The target is a eukaryotic E2 ubiquitin-conjugating enzyme.

Target sequence: MSTPARRRLIRDFKKLQQDPPSGISGAPCDNDIMKWSAVIFGPDDTAWEGGTFKLTMHFTEDYPNKPPVVKFVCRLFHPNVYADGGICLDILQNNWSPIYDIAAVLTSIQSLLCDPNPNSPANSEAARLFQENPREYHKRVQATVEASWT

Starting minibinder sequence: SISDEELEILIKEIREQIKRFGINYSQFDFVVRMYQKSGVANRKDLRKFLRYILRRLQRRAPGMSPENREHFREFMNSPLVKRLMAERDDDDE

Folding the sequences together gives this model.
């Protein structure tokens, strides 16, 4: 059954296949184009380098007029990531635009790893360490990168 | 450039190295499967992923046993791995 949301997701997938952003991969789950798996690699030359972070994306029939729900599969130590893996990011909430596609969403999340927003804390301990104790923050990020391999 | 057959050899050998490092290779397997689902256009991105994994293993190599460290060093010096590591990403990627 082909709906506007499903047709748009097919286009987004084809674009992602043809021109994948660096360190980003994503595909629909078997048997459900409305549910995706994705991977974001920590950017080179950052504390997140070497991290391999799985995500899920759930779309509704209102896509692209409404954003997907995007979560990290595993808990991340990051100021803008909730304990359940949810992501506090403006384009996934009030600043969503139908112009954004899946590549744009994943690229924005990758950038968020290295550029936390202290004004949108989803993890108060991580936000506090980011602002008040950068050395300890980086130790916790390194532990997170190591855990992404387990 | 690296053929599909050579890429399959690299995948198998890198997976074995991850195992020798005591790292859970389920993440590696997941990414390889995702590349396979995404189609052949992602071969460049898969090779970039393999280089990224090897660079990470290189950073961890000093913590290995001497035997495993030597095994990894010999692997990194093999002609196929040298060809993989010598490839450039497209500069703006």
């Amino acid at each position: 059954m082909s709906t506007p949301a499903r047709r748009r997701l097919i286009r987004d997938f084809k674009k992602l296949q043809q021109d994948p952003p660096s360190g980003i991969s994503g595909a629909p789950c078997d048997n459900d184009i409305m549910k995706w798996s994705a991977v974001i690699f920590g950017p080179d030359d950052t504390a997140w380098e070497g991290g391999t972070f799985k995500l899920t994306m759930h779309f509704t029939e209102d896509y692209p007029n409404k954003p997907p729900v995007v979560k990290f599969v595993c808990r991340l130590f990051h100021p803008n990531v909730y304990a359940d893996g949810g992501i506090c990011l403006d384009i996934l909430q009030n600043n969503w635009s139908p112009i954004y596609d899946i590549a744009a969403v994943l690229t924005s999340i990758q950038s968020l790893l290295c550029d936390p927003n202290p004004n949108s804390p989803a993890n108060s301990e991580a936000a506090r360490l980011f602002q008040e104790n950068p050395r300890e923050y980086h130790k916790r990020v390194q532990a997170t990168v190591e855990a992404s391999w387990t | 450039s690296i053929s599909d057959e050579e890429l399959e050899i690299l995948i198998k050998e890198i997976r074995e190295q991850i195992k020798r490092f005591g790292i859970n290779y389920s993440q590696f397997d997941f990414v390889v499967r995702m590349y396979q689902k995404s189609g052949v256009a992602n071969r460049k991105d898969l090779r970039k992923f393999l280089r990224y994994i090897l660079r990470r293993l290189q950073r961890r190599a000093p913590g290995m046993s001497p035997e495993n460290r030597e095994h990894f060093r010999e692997f990194m010096n093999s002609p196929l791995v040298k060809r993989l590591m010598a490839e450039r990403d497209d500069d703006d990627e």

Every structure and outcome here comes from computational prediction, and none from an experiment.

## Step 1: Positions 30 and 38

Consider F30->N with S38->L. The pair is predicted to hurt binding and is dropped. In binder helix 2, F30 lies against target strand residues S37, V39 and K54, while the backbone of S38 hydrogen-bonds to target Q17. Trading an aromatic ring for a small amide plausibly costs packing, but the variant cannot be placed reliably, and neither replacement can be blamed alone.

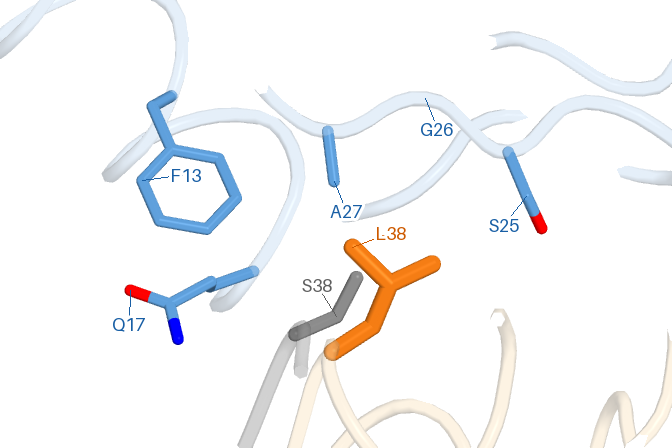
S38->L near target Q17 and S25, with the old side chain gray, the new one orange and target residues blue. Dashes in these pictures mark polar contacts in a single prediction; the text follows the consensus of the predictions, so the two can differ.

## Step 2: Positions 27 and 45

For Q27->S with D45->M, the predicted verdict is neutral, so the parent, the best design so far, stays. In helix 2, Q27 hydrogen-bonds to the backbone of target T52 and S148. Serine keeps the S148 bond and adds a backbone bond to target W149. In helix 3, M45 meets target P20, which D45 only grazes. Losing the salt bridge from binder R60 to target E146 may offset these additions.

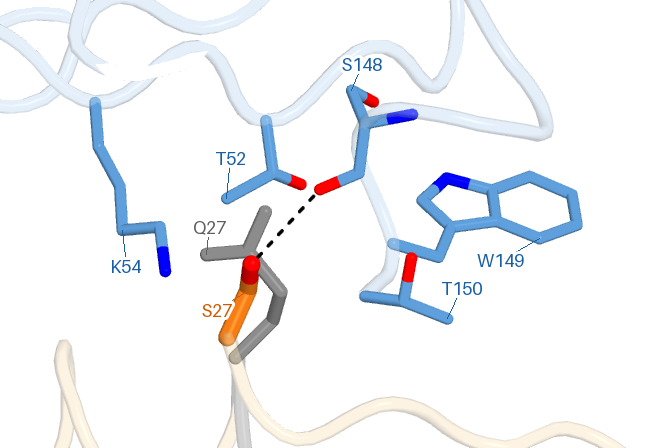
Q27->S beside target T52, K54, S148 and W149.

## Step 3: Position 52

With Y52->W, the binder is expected to bind about as tightly, and the parent stays. The larger ring, in helix 3, reaches target W149 but gives up tyrosine's hydrogen bond to the backbone of target G50. Binder I23 also leaves W149, suggesting an even trade.

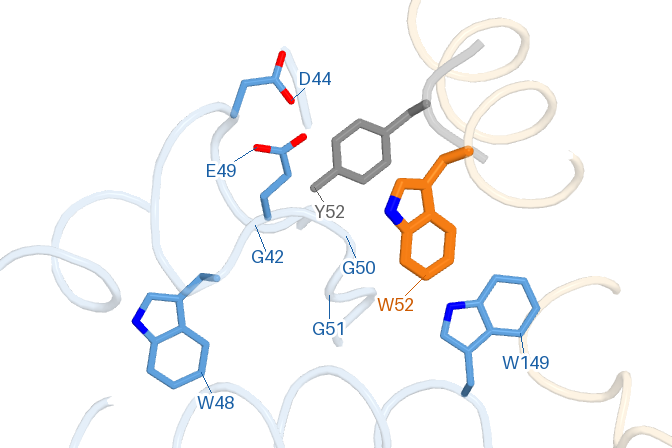
Y52->W near target G50 and W149.

## Step 4: Positions 30 and 59

The predicted effect of F30->Y with R59->H is a reduction in binding, and both are discarded. R59, in helix 3, has no stable target contact, so suspicion falls on the hydroxyl added where F30 meets the target strands. Without a dependable model of the complex, this remains an inference.

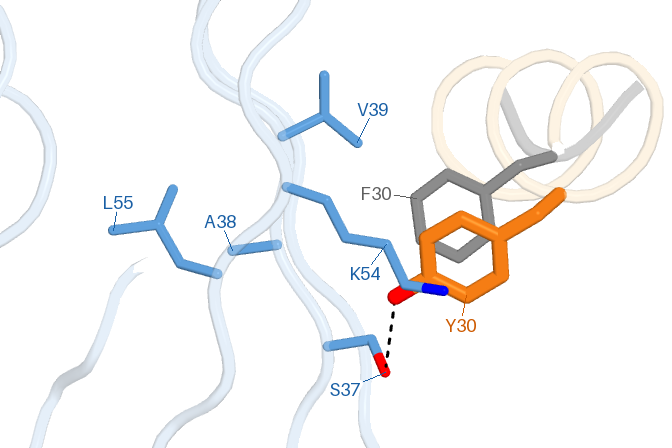
F30->Y beside target S37, V39 and K54.

## Step 5: Position 18

Now take I18->V. It leaves predicted binding essentially unchanged and is not kept. I18, in helix 1, only brushes target W149, so shortening it probably sacrifices little. Elsewhere, binder N24 takes over from Q27 in bonding to the backbone of target S148, and binder R60 loses its salt bridge.

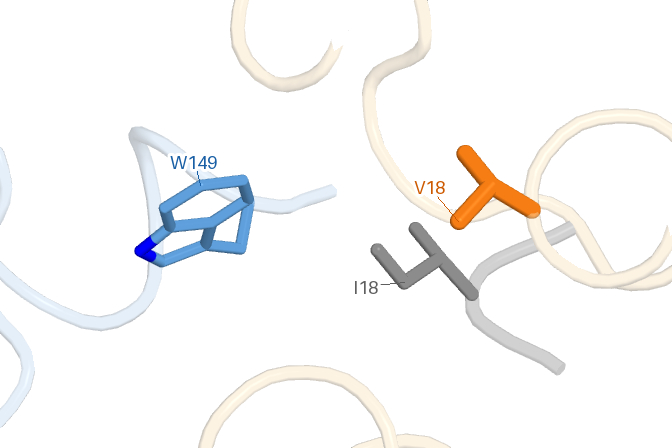
I18->V near target W149.

## Step 6: Position 56

For R56->T, the computed verdict is neutral, and the parent stays. R56, in helix 3, forms a salt bridge with target E146 and leans on target W149. Short, uncharged threonine cannot make that bridge, but the variant's placement is uncertain, so the apparent tolerance is unexplained.

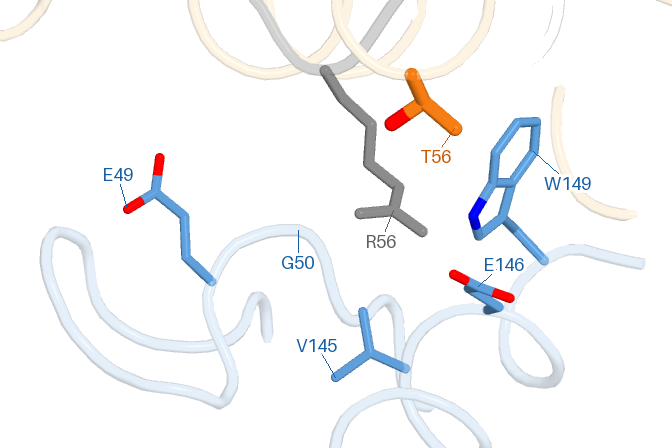
R56->T beside target E146 and W149.

## Step 7: Positions 34 and 52

With M34->V and Y52->Q, the binder is expected to bind more tightly, and this becomes the parent. In helix 2, V34 retains methionine's contacts with target G26 and S37 but exchanges target A27 and A38 for S25 and V39. Q52 loses the bond to target G50, while binder D45 gains one to the backbone of target G23. Compact valine may sit better against the strands, though its contribution is not isolated.

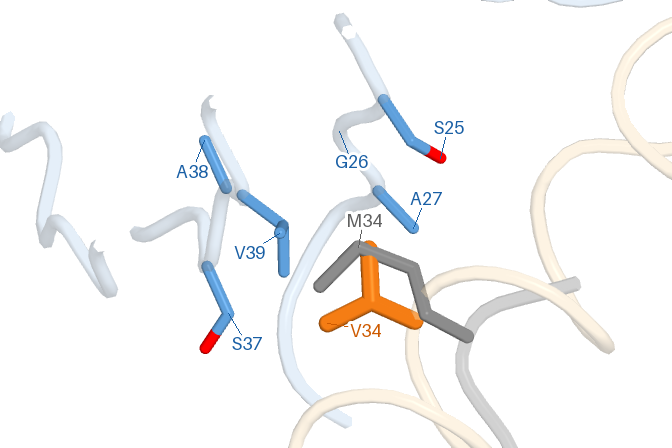
M34->V against target S25, G26, S37 and V39.

## Step 8: Positions 30 and 34

The predicted effect of F30->Y with V34->A is a large reduction in binding, so neither is kept. F30 and V34, a helical turn apart, both cover target S37 and V39. Adding a polar group while removing nonpolar bulk could spoil this shared patch, although no trustworthy bound structure emerges to confirm it.

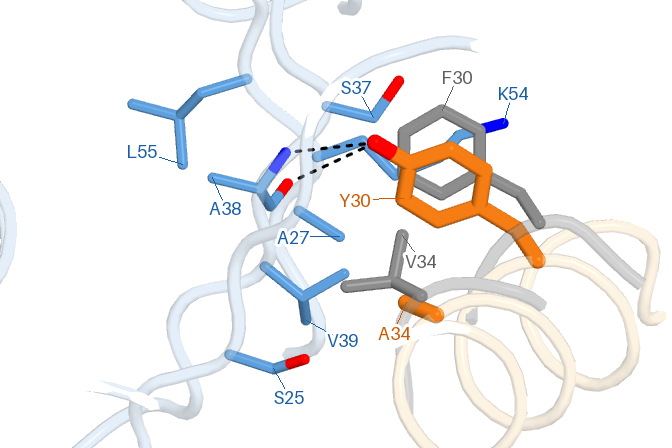
F30->Y and V34->A near target S25, S37, V39 and K54.

## Step 9: Positions 25 and 35

Consider Y25->S with Y35->F, both in helix 2. They are predicted to help binding and are carried forward. F35 keeps tyrosine's packing against target S25 and F41, though not V39, and has no hydroxyl to bury. Binder position 25 releases target W149, which binder I53 now contacts, and binder R56 bridges to target E146. Either replacement could supply the benefit.

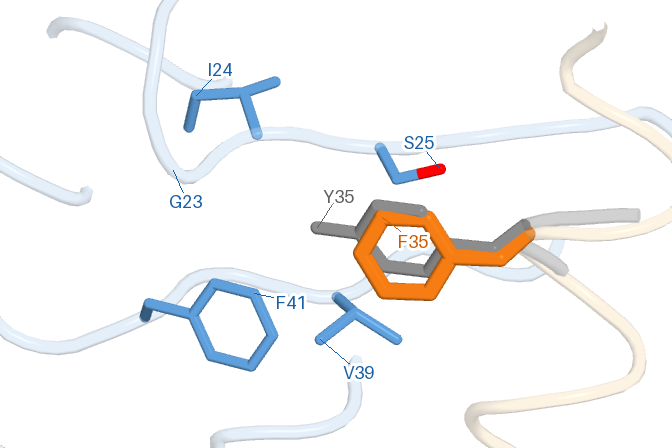
Y35->F beside target S25, V39 and F41.

## Step 10: Positions 35 and 38

For F35->Y with S38->P, the verdict is a large predicted loss, and the parent stays. Y35 touches the same residues as F35. Proline, however, loses the hydrogen bond that S38 now makes to target S25, and binder K37 and N42 lose theirs to target Q17 and S25, respectively. Lacking a backbone NH, proline may distort the end of helix 2.

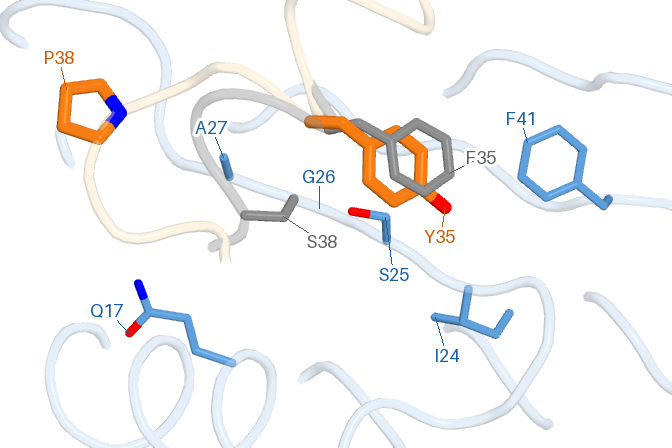
F35->Y and S38->P near target Q17, S25 and F41.

## Step 11: Positions 42 and 56

With N42->I and R56->Y, the binder is expected to bind far less tightly, and both are dropped. In the binder loop, I42 still touches target P20 but cannot hydrogen-bond to target S25. Y56 stays against target W149 but loses the salt bridge to target E146 and the bond to the backbone of target G50. Packing alone seems a poor substitute for these polar interactions.

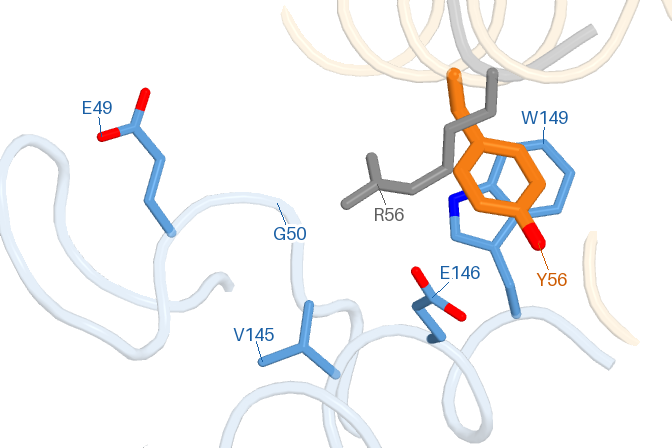
R56->Y beside target G50, E146 and W149.

## Step 12: Position 38

The predicted effect of S38->L alone is a reduction in binding, so serine stays. Leucine packs against target F13, L16, Q17 and S25, yet the hydrogen bond to S25 disappears, as does the bond from binder K37 to target Q17. The site appears to value hydrogen bonding over added nonpolar contact.

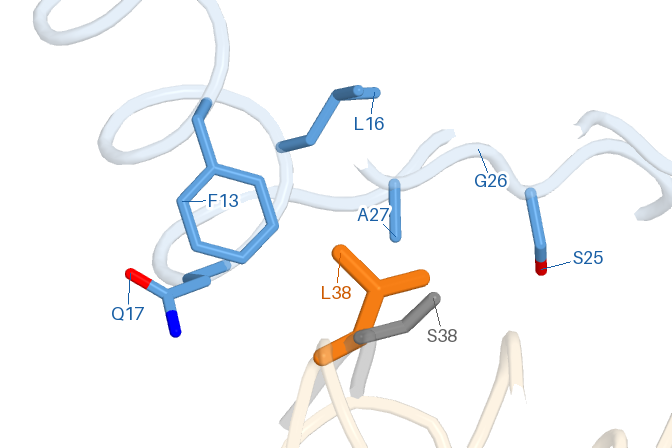
S38->L among target F13, L16, Q17 and S25.

## Step 13: Position 38 again

Now take S38->Q. It is predicted to help binding greatly and joins the parent. Glutamine preserves the hydrogen bond to target S25 and adds bonds to the backbone of target L16 and G26, while its own backbone bonds to target Q17. Binder R43 also engages target P20 and P21. The long amide side chain probably succeeds by combining reach, which serine lacks, with polarity, which leucine and proline lack.

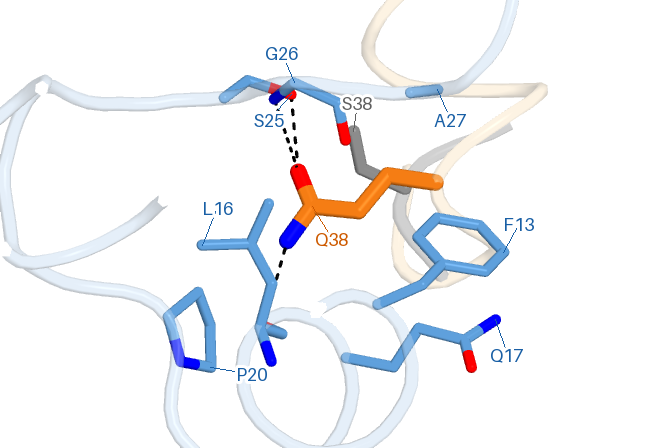
S38->Q among target L16, Q17, S25 and G26.

## Step 14: Position 27

For Q27->S alone, the verdict is a predicted gain, and it is kept. Serine gives up glutamine's bond to the backbone of target S148 but hydrogen-bonds to target K54. Binder I23, R56 and R60 regain contacts with target W149, G50 and E146, respectively, perhaps because the smaller residue lets them settle. The neutral result in step 2 involves another parent and an accompanying D45->M, and either could explain the difference.

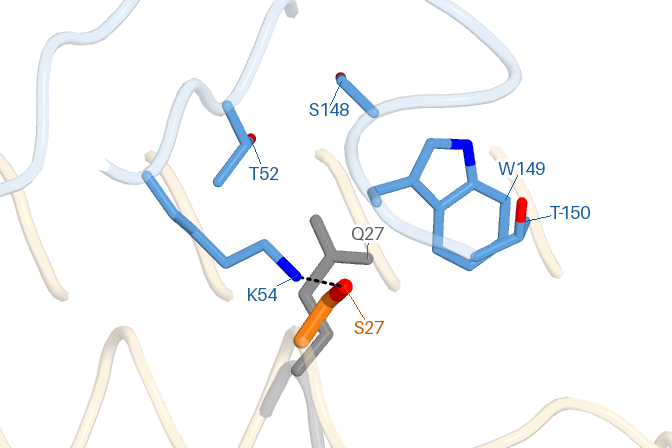
Q27->S near target K54, S148 and W149.

## Step 15: Position 30

With F30->D, the binder is expected to bind far less tightly, and the parent stays. Aspartate forms a salt bridge with target K54 but abandons target S37, V39 and V73, while binder S27 loses its hold on target K54 and W149. The charge pair apparently cannot repay the loss of the ring's packing.

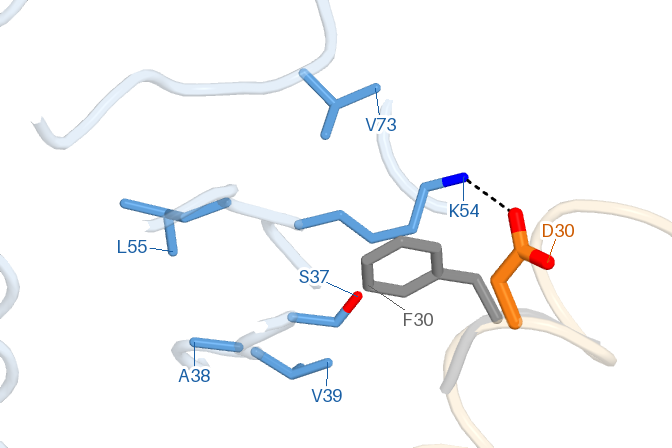
F30->D beside target S37, V39, K54 and V73.

## Step 16: Positions 45 and 56

The predicted effect of D45->M with R56->Y is a large reduction in binding, and neither is kept. M45 rests against target G23 and F41, and Y56 against target E146 and W149, but the hydrogen bonds to the backbone of target G23 and G50 vanish. As in step 11, lost polar contacts are a likely cause, though neither replacement is tested alone.

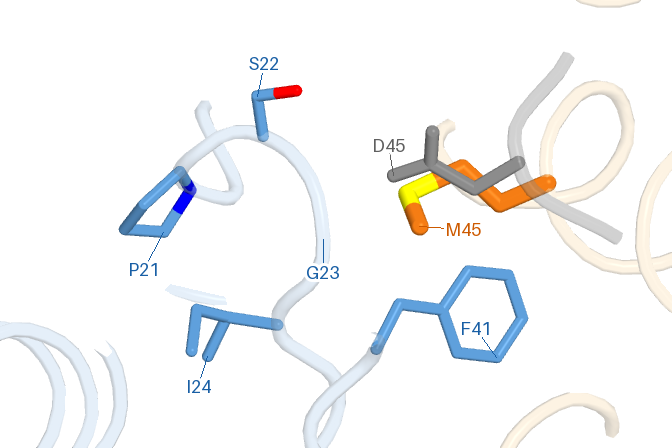
D45->M near target G23 and F41.

## What the target wants

The best design is the parent from step 14. It carries Y25->S, Q27->S, M34->V, Y35->F, S38->Q and Y52->Q, has a confidently modelled interface, and is predicted to bind far better than the start.

Final sequence: SISDEELEILIKEIREQIKRFGINSSSFDFVVRVFQKQGVANRKDLRKFLRQILRRLQRRAPGMSPENREHFREFMNSPLVKRLMAERDDDDE

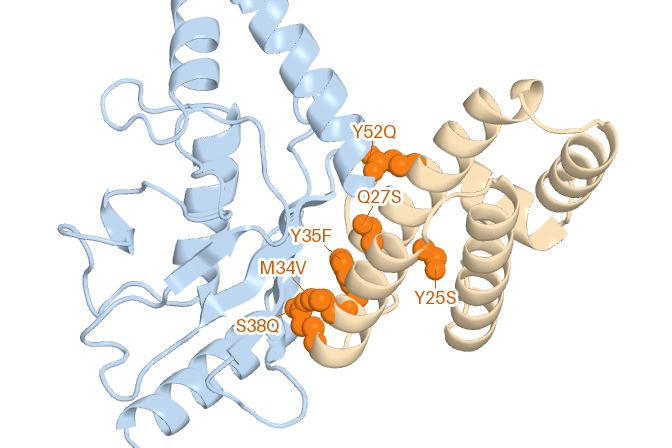
The final complex, with the target pale blue, the binder pale orange and side chains that differ from the start as orange spheres.

The predictions favor a nonpolar face on binder helix 2, with F30, V31, V34 and F35 covering the target strands around V39 and F41. Hydrogen bonds flank this face: a small serine at position 27 meets target K54, and a long glutamine at position 38 reaches the backbone of target L16 and G26, the clearest gain from a single replacement.

In helix 3, the favored design keeps D45 and R56 bonded to the target backbone and R60 paired with target E146. Binder F49 lies against target F41, and binder I53 and L57 against target W149.

The predictions disfavor aspartate at binder position 30 and leucine at 38. On the weaker evidence of paired replacements, they also disfavor asparagine or tyrosine at 30, alanine at 34, proline at 38, and exchanging the polar contacts at 42, 45 and 56 for packing alone.